Side-chain swaps in a minibinder for a biotin/lipoyl-containing protein

The target was a biotin/lipoyl-containing protein from Marinilabiliaceae.

Target sequence: MSKDKDLVGFRVQSLEYQTKLTKKFANRQAWKEPNPLEIRSYIPGTIIDIQVEVGQVLKEGDNVLVLQAMKMLNQITMPFDAKVKEIHIKEGDRVPKNELMILLEE

Starting binder sequence: GEEEEEEREMKEFIDGALEYMAVRVKYLRRKGRSPKRFLRAGRNMLVENVKKMGKLAKKLMKYLERRWKEFLKEVLQ

Folding the sequences together gives this model.
Amino acid sequence: MSKDKDLVGFRVQSLEYQTKLTKKFANRQAWKEPNPLEIRSYIPGTIIDIQVEVGQVLKEGDNVLVLQAMKMLNQITMPFDAKVKEIHIKEGDRVPKNELMILLEE
Amino acid sequence: GEEEEEEREMKEFIDGALEYMAVRVKYLRRKGRSPKRFLRAGRNMLVENVKKMGKLAKKLMKYLERRWKEFLKEVLQ
């Protein structure tokens, strides 16, 4: 084995390899944390009311939209201060579970 | 039957709402902000929907109370 290259390269690659394995393991755990700036449907339903506009700055507690599922009315409100970046839905739309409805930005 | 399906759908609604809330509560805590108002609003919304379930309401309220306790342990620990 080429000593100088293998020793330095092995330690660097071994460190990087261990770092990549650690990142891969951490990324596996991170996949359990969806992006909080993505407002997604958690049930299939119909968009009844969209109460915000693109570019609008919202505060915690502000109304965002109403999603109706059967006899259930889900008033979605802002969990924190953020700005509306994109609106992907229209009133009357039927959305499946986990559909991106509104994208926020800090 | 229809009651069993309606019960299942409400449990899925509760579970989905809690998952949605968990992400936001963890985000608020990382920002050093209190999740108290958000949690109150979310719980009130769930309670209101469970109360609309007629004869299933009592059973579903017990489910909500149990899941709410578990949820708080998860997101506030």

Every structure and every effect on binding described here came from computation rather than experiment.

Variant 1. Here was the deal with E9K: it was predicted to bind about as well as its parent, the best design so far. In the binder's first helix, E9 had rested against target M70, whereas K9 found no steady partner. Reversing the charge and losing that contact apparently mattered little. The parent stayed.

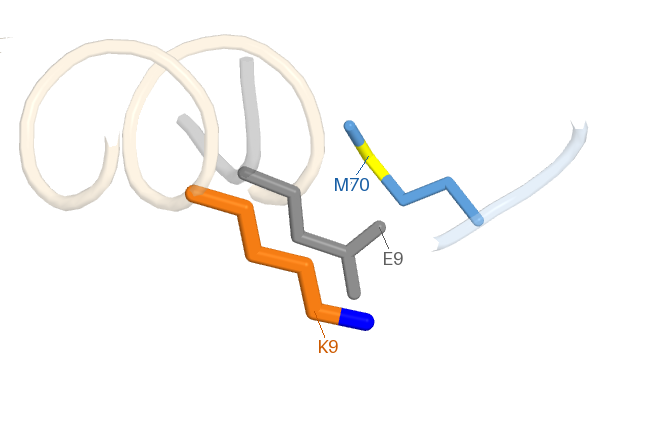
E9K near target M70, with the old side chain in gray, the new one in orange and the target in blue. Throughout, dashed lines are the polar contacts of just the one model drawn; the description keeps to bonds found in a majority of the models.

Variant 2. When K26F was introduced into the parent, predicted binding held steady. Neither the lysine nor the phenylalanine at this first-helix position made a lasting contact with the target, although the binder's pose shifted. An aromatic ring probably had little to offer without a surface to settle on, and the swap was dropped.

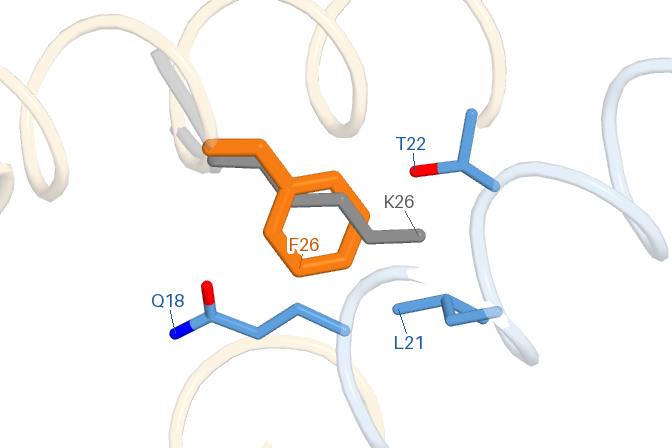
K26F with target Q18, L21 and T22, the old binder laid onto the new pose.

Variant 3. The F13L variant was set against the parent, and its computed binding proved superior. F13, in the first helix, had touched target Y42, I43 and N74; L13 kept only I43. Elsewhere, binder R33 gained a salt bridge to target E60. The smaller hydrophobic side chain may have let the binder seat more comfortably despite touching less. This became the parent.

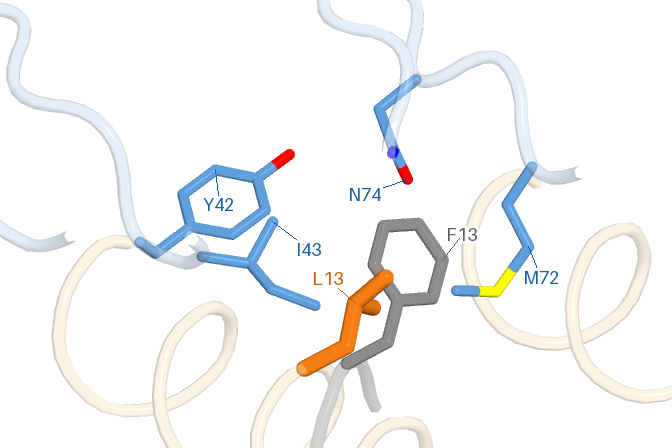
F13L with target Y42, I43, M72 and N74.

Variant 4. Y20V+R24H made predicted binding no different. Both swaps lay in the first helix. Y20 had covered target I39 and Y42, but the shorter valine reached only Y42. Like the arginine, H24 hydrogen-bonded to the backbone of target P36 and E38 and packed against P36 and P79.

Binder L13 picked up target Y42, and at target E60 a backbone hydrogen bond from binder F38 appeared while the R33 salt bridge vanished. The swaps could have been individually neutral or could have offset each other. The pair was not kept.

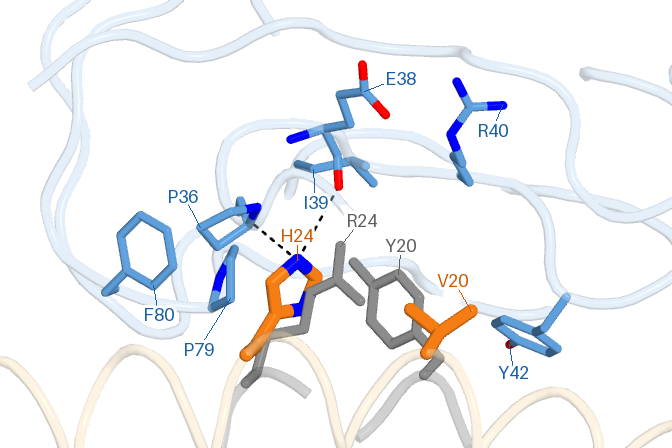
Y20V+R24H with target P36, E38, I39, R40, Y42, P79 and F80.

Variant 5. Consider R24H alone: it raised the modelled affinity above the parent's. H24 gave up the hydrogen bond to target E38 but kept the one to the P36 backbone, and still lay against P36 and P79. Binder Y27 gained packing with target E106, and the backbones of binder K36 and R37 bonded to target E60. Binder V23 lost target P36, and R33 lost its salt bridge.

A compact ring able to hydrogen-bond plausibly suited this proline-lined patch. The result also suggested that Y20V had cancelled the benefit in variant 4. R24H was carried forward.

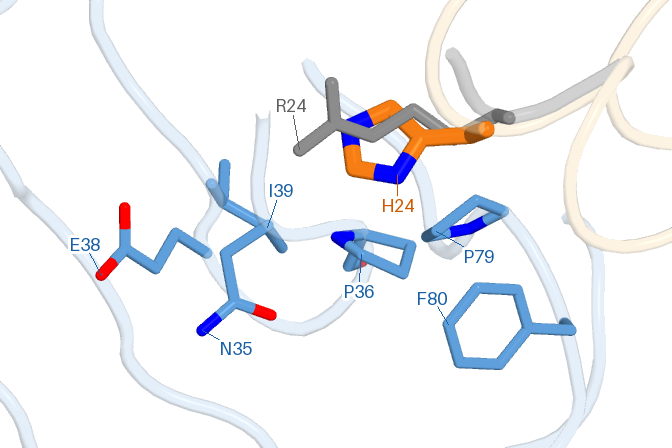
R24H with target N35, P36, E38, I39, P79 and F80.

Variant 6. With Y20F, the story was tighter predicted binding. The phenylalanine lay against target I39 and Y42 just as the tyrosine had, so the contacts did not explain the gain. One possibility was that the ring did the useful work, while the hydroxyl was costly to strip of water beside a hydrophobic surface. F20 joined the parent.

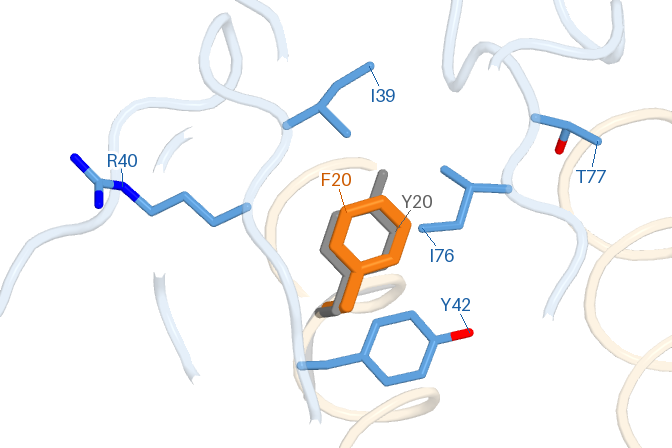
Y20F with target I39, R40, Y42, I76 and T77.

Variant 7. When M45V entered the parent, computed binding declined sharply. In the second helix, M45 had packed against target N74, whereas valine only grazed Q75. Binder P35 and K36 also lost their contacts with target E60, and binder F38 came away from target T77. In this parent, shortening the side chain seemed to loosen the interface well beyond the swap. Methionine was retained.

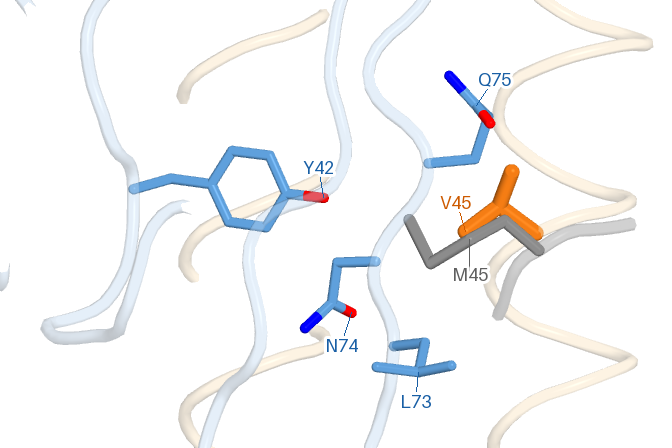
M45V with target Y42, L73, N74 and Q75.

Variant 8. Set against the parent, A17D was far inferior in predicted binding. Both side chains sat against target Y42 from the first helix, but aspartate probably paid heavily for pressing a charge onto an aromatic surface where a methyl group had fitted. Binder R37 gained a salt bridge to target E60, while P35 and K36 lost that residue and binder Y27 lost its packing with target E106. Alanine stayed.

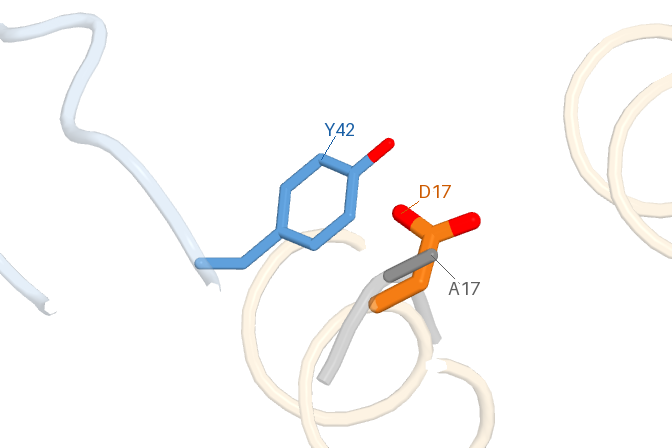
A17D beside target Y42.

Variant 9. N49T made modelled binding much weaker. This second-helix position touched target M72 before and after, so the local contact explained little. Farther away, binder P35, K36 and R37 all lost contacts with target E60, though binder E19 gained a salt bridge to target K97. Threonine, which branches close to the backbone, may have disturbed how the helix sat. The swap was discarded.

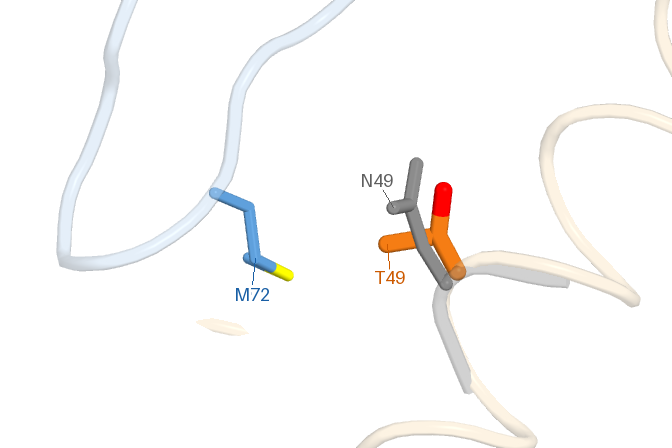
N49T beside target M72, the old binder laid onto the new pose.

Variant 10. Take S34A, which raised the predicted affinity. The position lay in the loop between the binder's helices, and neither serine nor alanine steadily touched the target. The contacts offered no explanation, though alanine may have favored a loop shape that presented the neighboring residues to target E60. This variant became the parent.

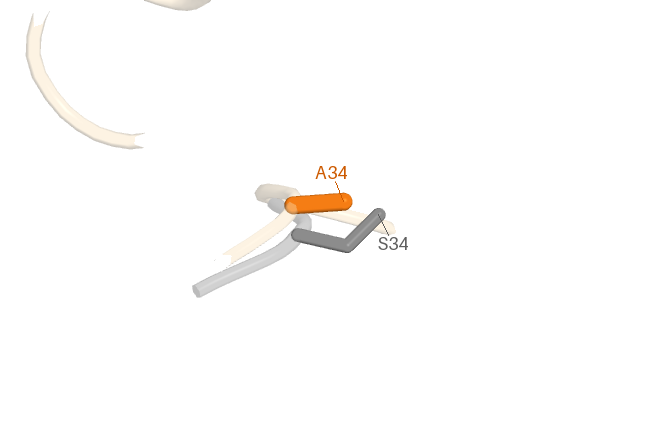
S34A, with no target residue close enough to be drawn.

Variant 11. The deal with A34S+F38W was that it bound far worse in the model. The restored loop serine again had no steady partner. In the second helix, F38 had nestled against target E60, T77, M78 and P79, with its backbone bonded to E60; tryptophan kept only P79. Binder F20, Y27 and P35 lost packing with target I76, E106 and E60 respectively, while binder V23 regained target P36.

The larger ring may not have fitted, but the pair also undid a favorable swap, so tryptophan could not take all the blame. Neither change was kept.

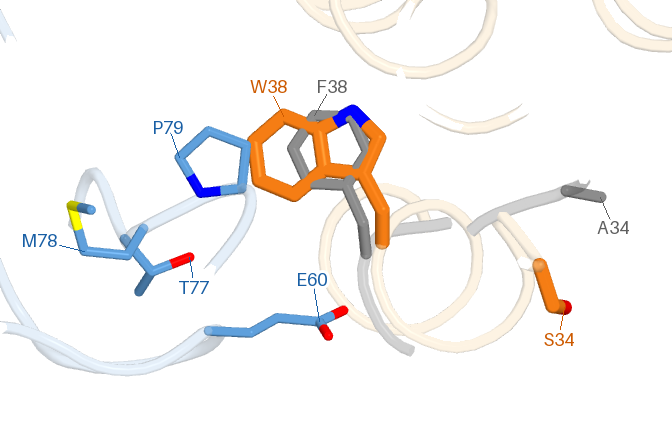
A34S+F38W with target E60, T77, M78 and P79, the old binder laid onto the new pose.

Variant 12. When M45V was introduced again, now into the parent carrying A34, predicted binding held level. This time methionine and valine both packed against target N74 and Q75, and only the contact between binder F20 and target I76 was lost. Compared with variant 7, this suggested that the cost of a shorter side chain depended on how the rest of the binder was seated. M45 remained.

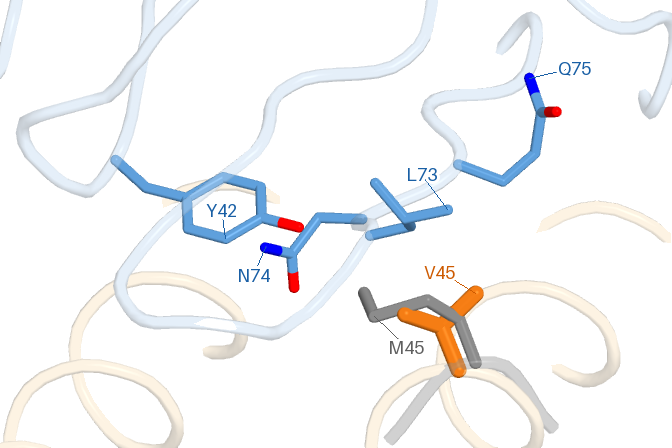
M45V in the A34 parent, with target Y42, L73, N74 and Q75.

Variant 13. K36W was compared with the parent, and its computed binding was indistinguishable. This second-helix residue hydrogen-bonded to target E60 through its backbone, which tryptophan did just as lysine had. That probably explained why so different a side chain was tolerated. The parent was unchanged.

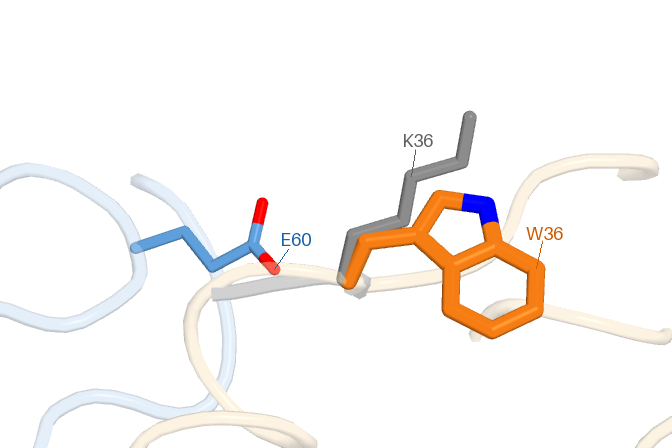
K36W near target E60.

Variant 14. H24V made predicted binding far weaker. Valine had no side-chain group to replace the histidine's hydrogen bond to the backbone of target P36; it packed against P79 and F80 instead, and the pose shifted. Binder F20 traded target I39 and I76 for P79, and binder P35 left target E60. New packing of binder M10 on target M70, and of V23 on target P36, did not compensate.

Since arginine and histidine had both supplied it, the hydrogen bond likely helped hold the first helix in register. H24 stayed.

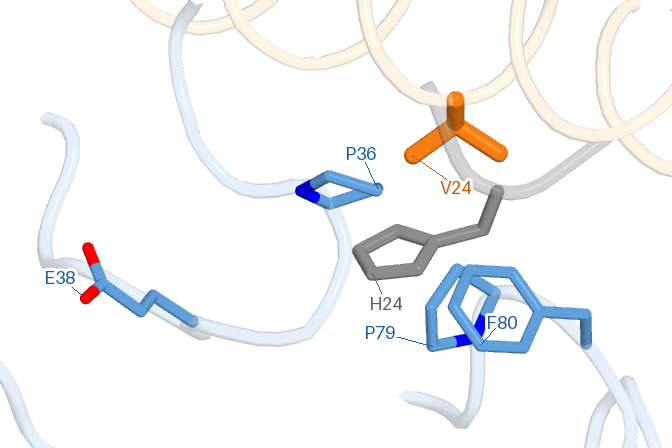
H24V with target P36, E38, P79 and F80.

Variant 15. Consider K36R, which neither raised nor lowered the modelled affinity. Arginine preserved the backbone hydrogen bond to target E60 and added no salt bridge. As with tryptophan, the main chain appeared to be what counted. Lysine was kept.

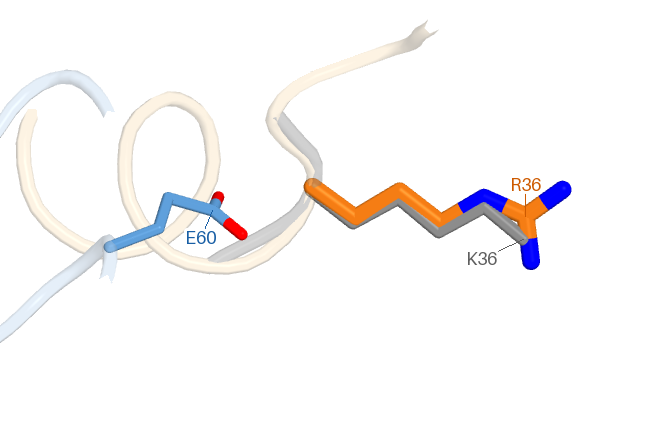
K36R near target E60.

Variant 16. As for F38Q, it was predicted to bind much worse. Glutamine retained the backbone bond to target E60 and the contact with P79, but lost the ring's packing against E60, T77 and M78. Binder F20, Y27 and P35 shed the same contacts as in variant 11. A flexible polar side chain apparently could not fill the site as phenylalanine did, and the swap was dropped.

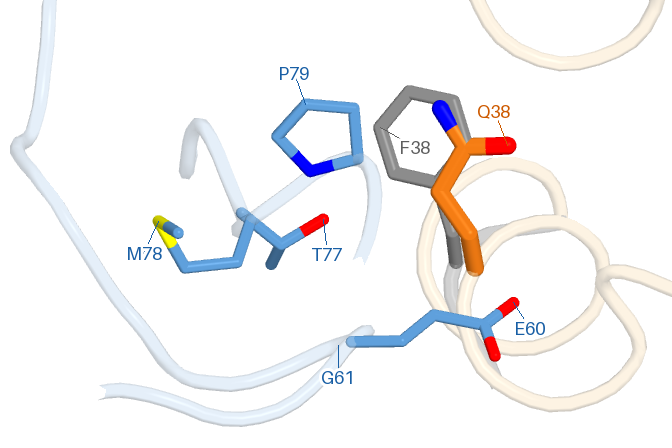
F38Q with target E60, G61, T77, M78 and P79.

Variant 17. When L28A+A41K was introduced into the parent, predicted binding improved. In the first helix, trimming L28 to alanine removed its contact with target F80. In the second, A41 had touched only target T77; lysine kept that contact and added hydrogen bonds to target N63 and the G61 backbone. Binder R33 also formed a salt bridge with target E106.

Lysine's long stem and charged tip seemed well matched to this polar loop, but neither swap was tried alone, so the credit belonged to the pair. Both were kept.

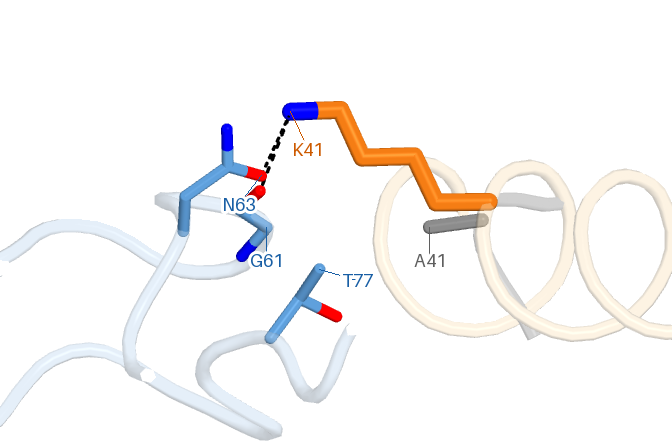
A41K with target G61, N63 and T77.

That variant was the best overall. It carried F13L, Y20F, R24H, L28A, S34A and A41K, had a confidently modelled interface, and was predicted to bind far better than the starting design.

Final binder sequence: GEEEEEEREMKELIDGALEFMAVHVKYARRKGRAPKRFLRKGRNMLVENVKKMGKLAKKLMKYLERRWKEFLKEVLQ

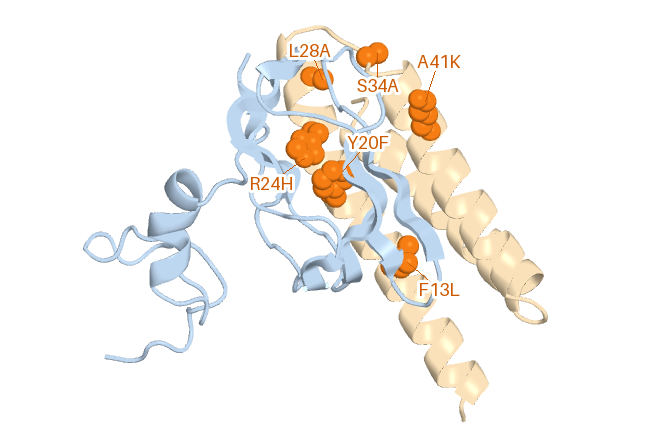
The final complex, with the target in pale blue, the binder in pale orange and the side chains that differ from the start as orange spheres.

On the binder's first helix, the predictions favored hydrophobic side chains of the appropriate size: leucine at 13 against target I43, alanine at 17 against Y42, and phenylalanine at 20 against I39, Y42 and I76. Position 24 did best with histidine, which both packed against target P36 and P79 and hydrogen-bonded to the P36 backbone.

On the second helix, they favored phenylalanine at 38 among target E60, T77, M78 and P79, with the backbone of binder residues 36 to 38 bonded to E60. Alanine was preferred at loop position 34, and lysine at 41 together with alanine at 28. Near target M72 and N74, asparagine at 49 and methionine at 45 were the safer choices.

Positions 9, 26 and 36 tolerated the swaps tried. The predictions argued against aspartate at 17, valine at 24, threonine at 49, glutamine at 38, and tryptophan at 38 combined with serine at 34, while valine at 45 was tolerated only in the parent carrying A34. Every steep predicted loss included binder P35 coming away from target E60, which suggested that a swap should be judged by its effect on the whole interface as well as on its neighbors.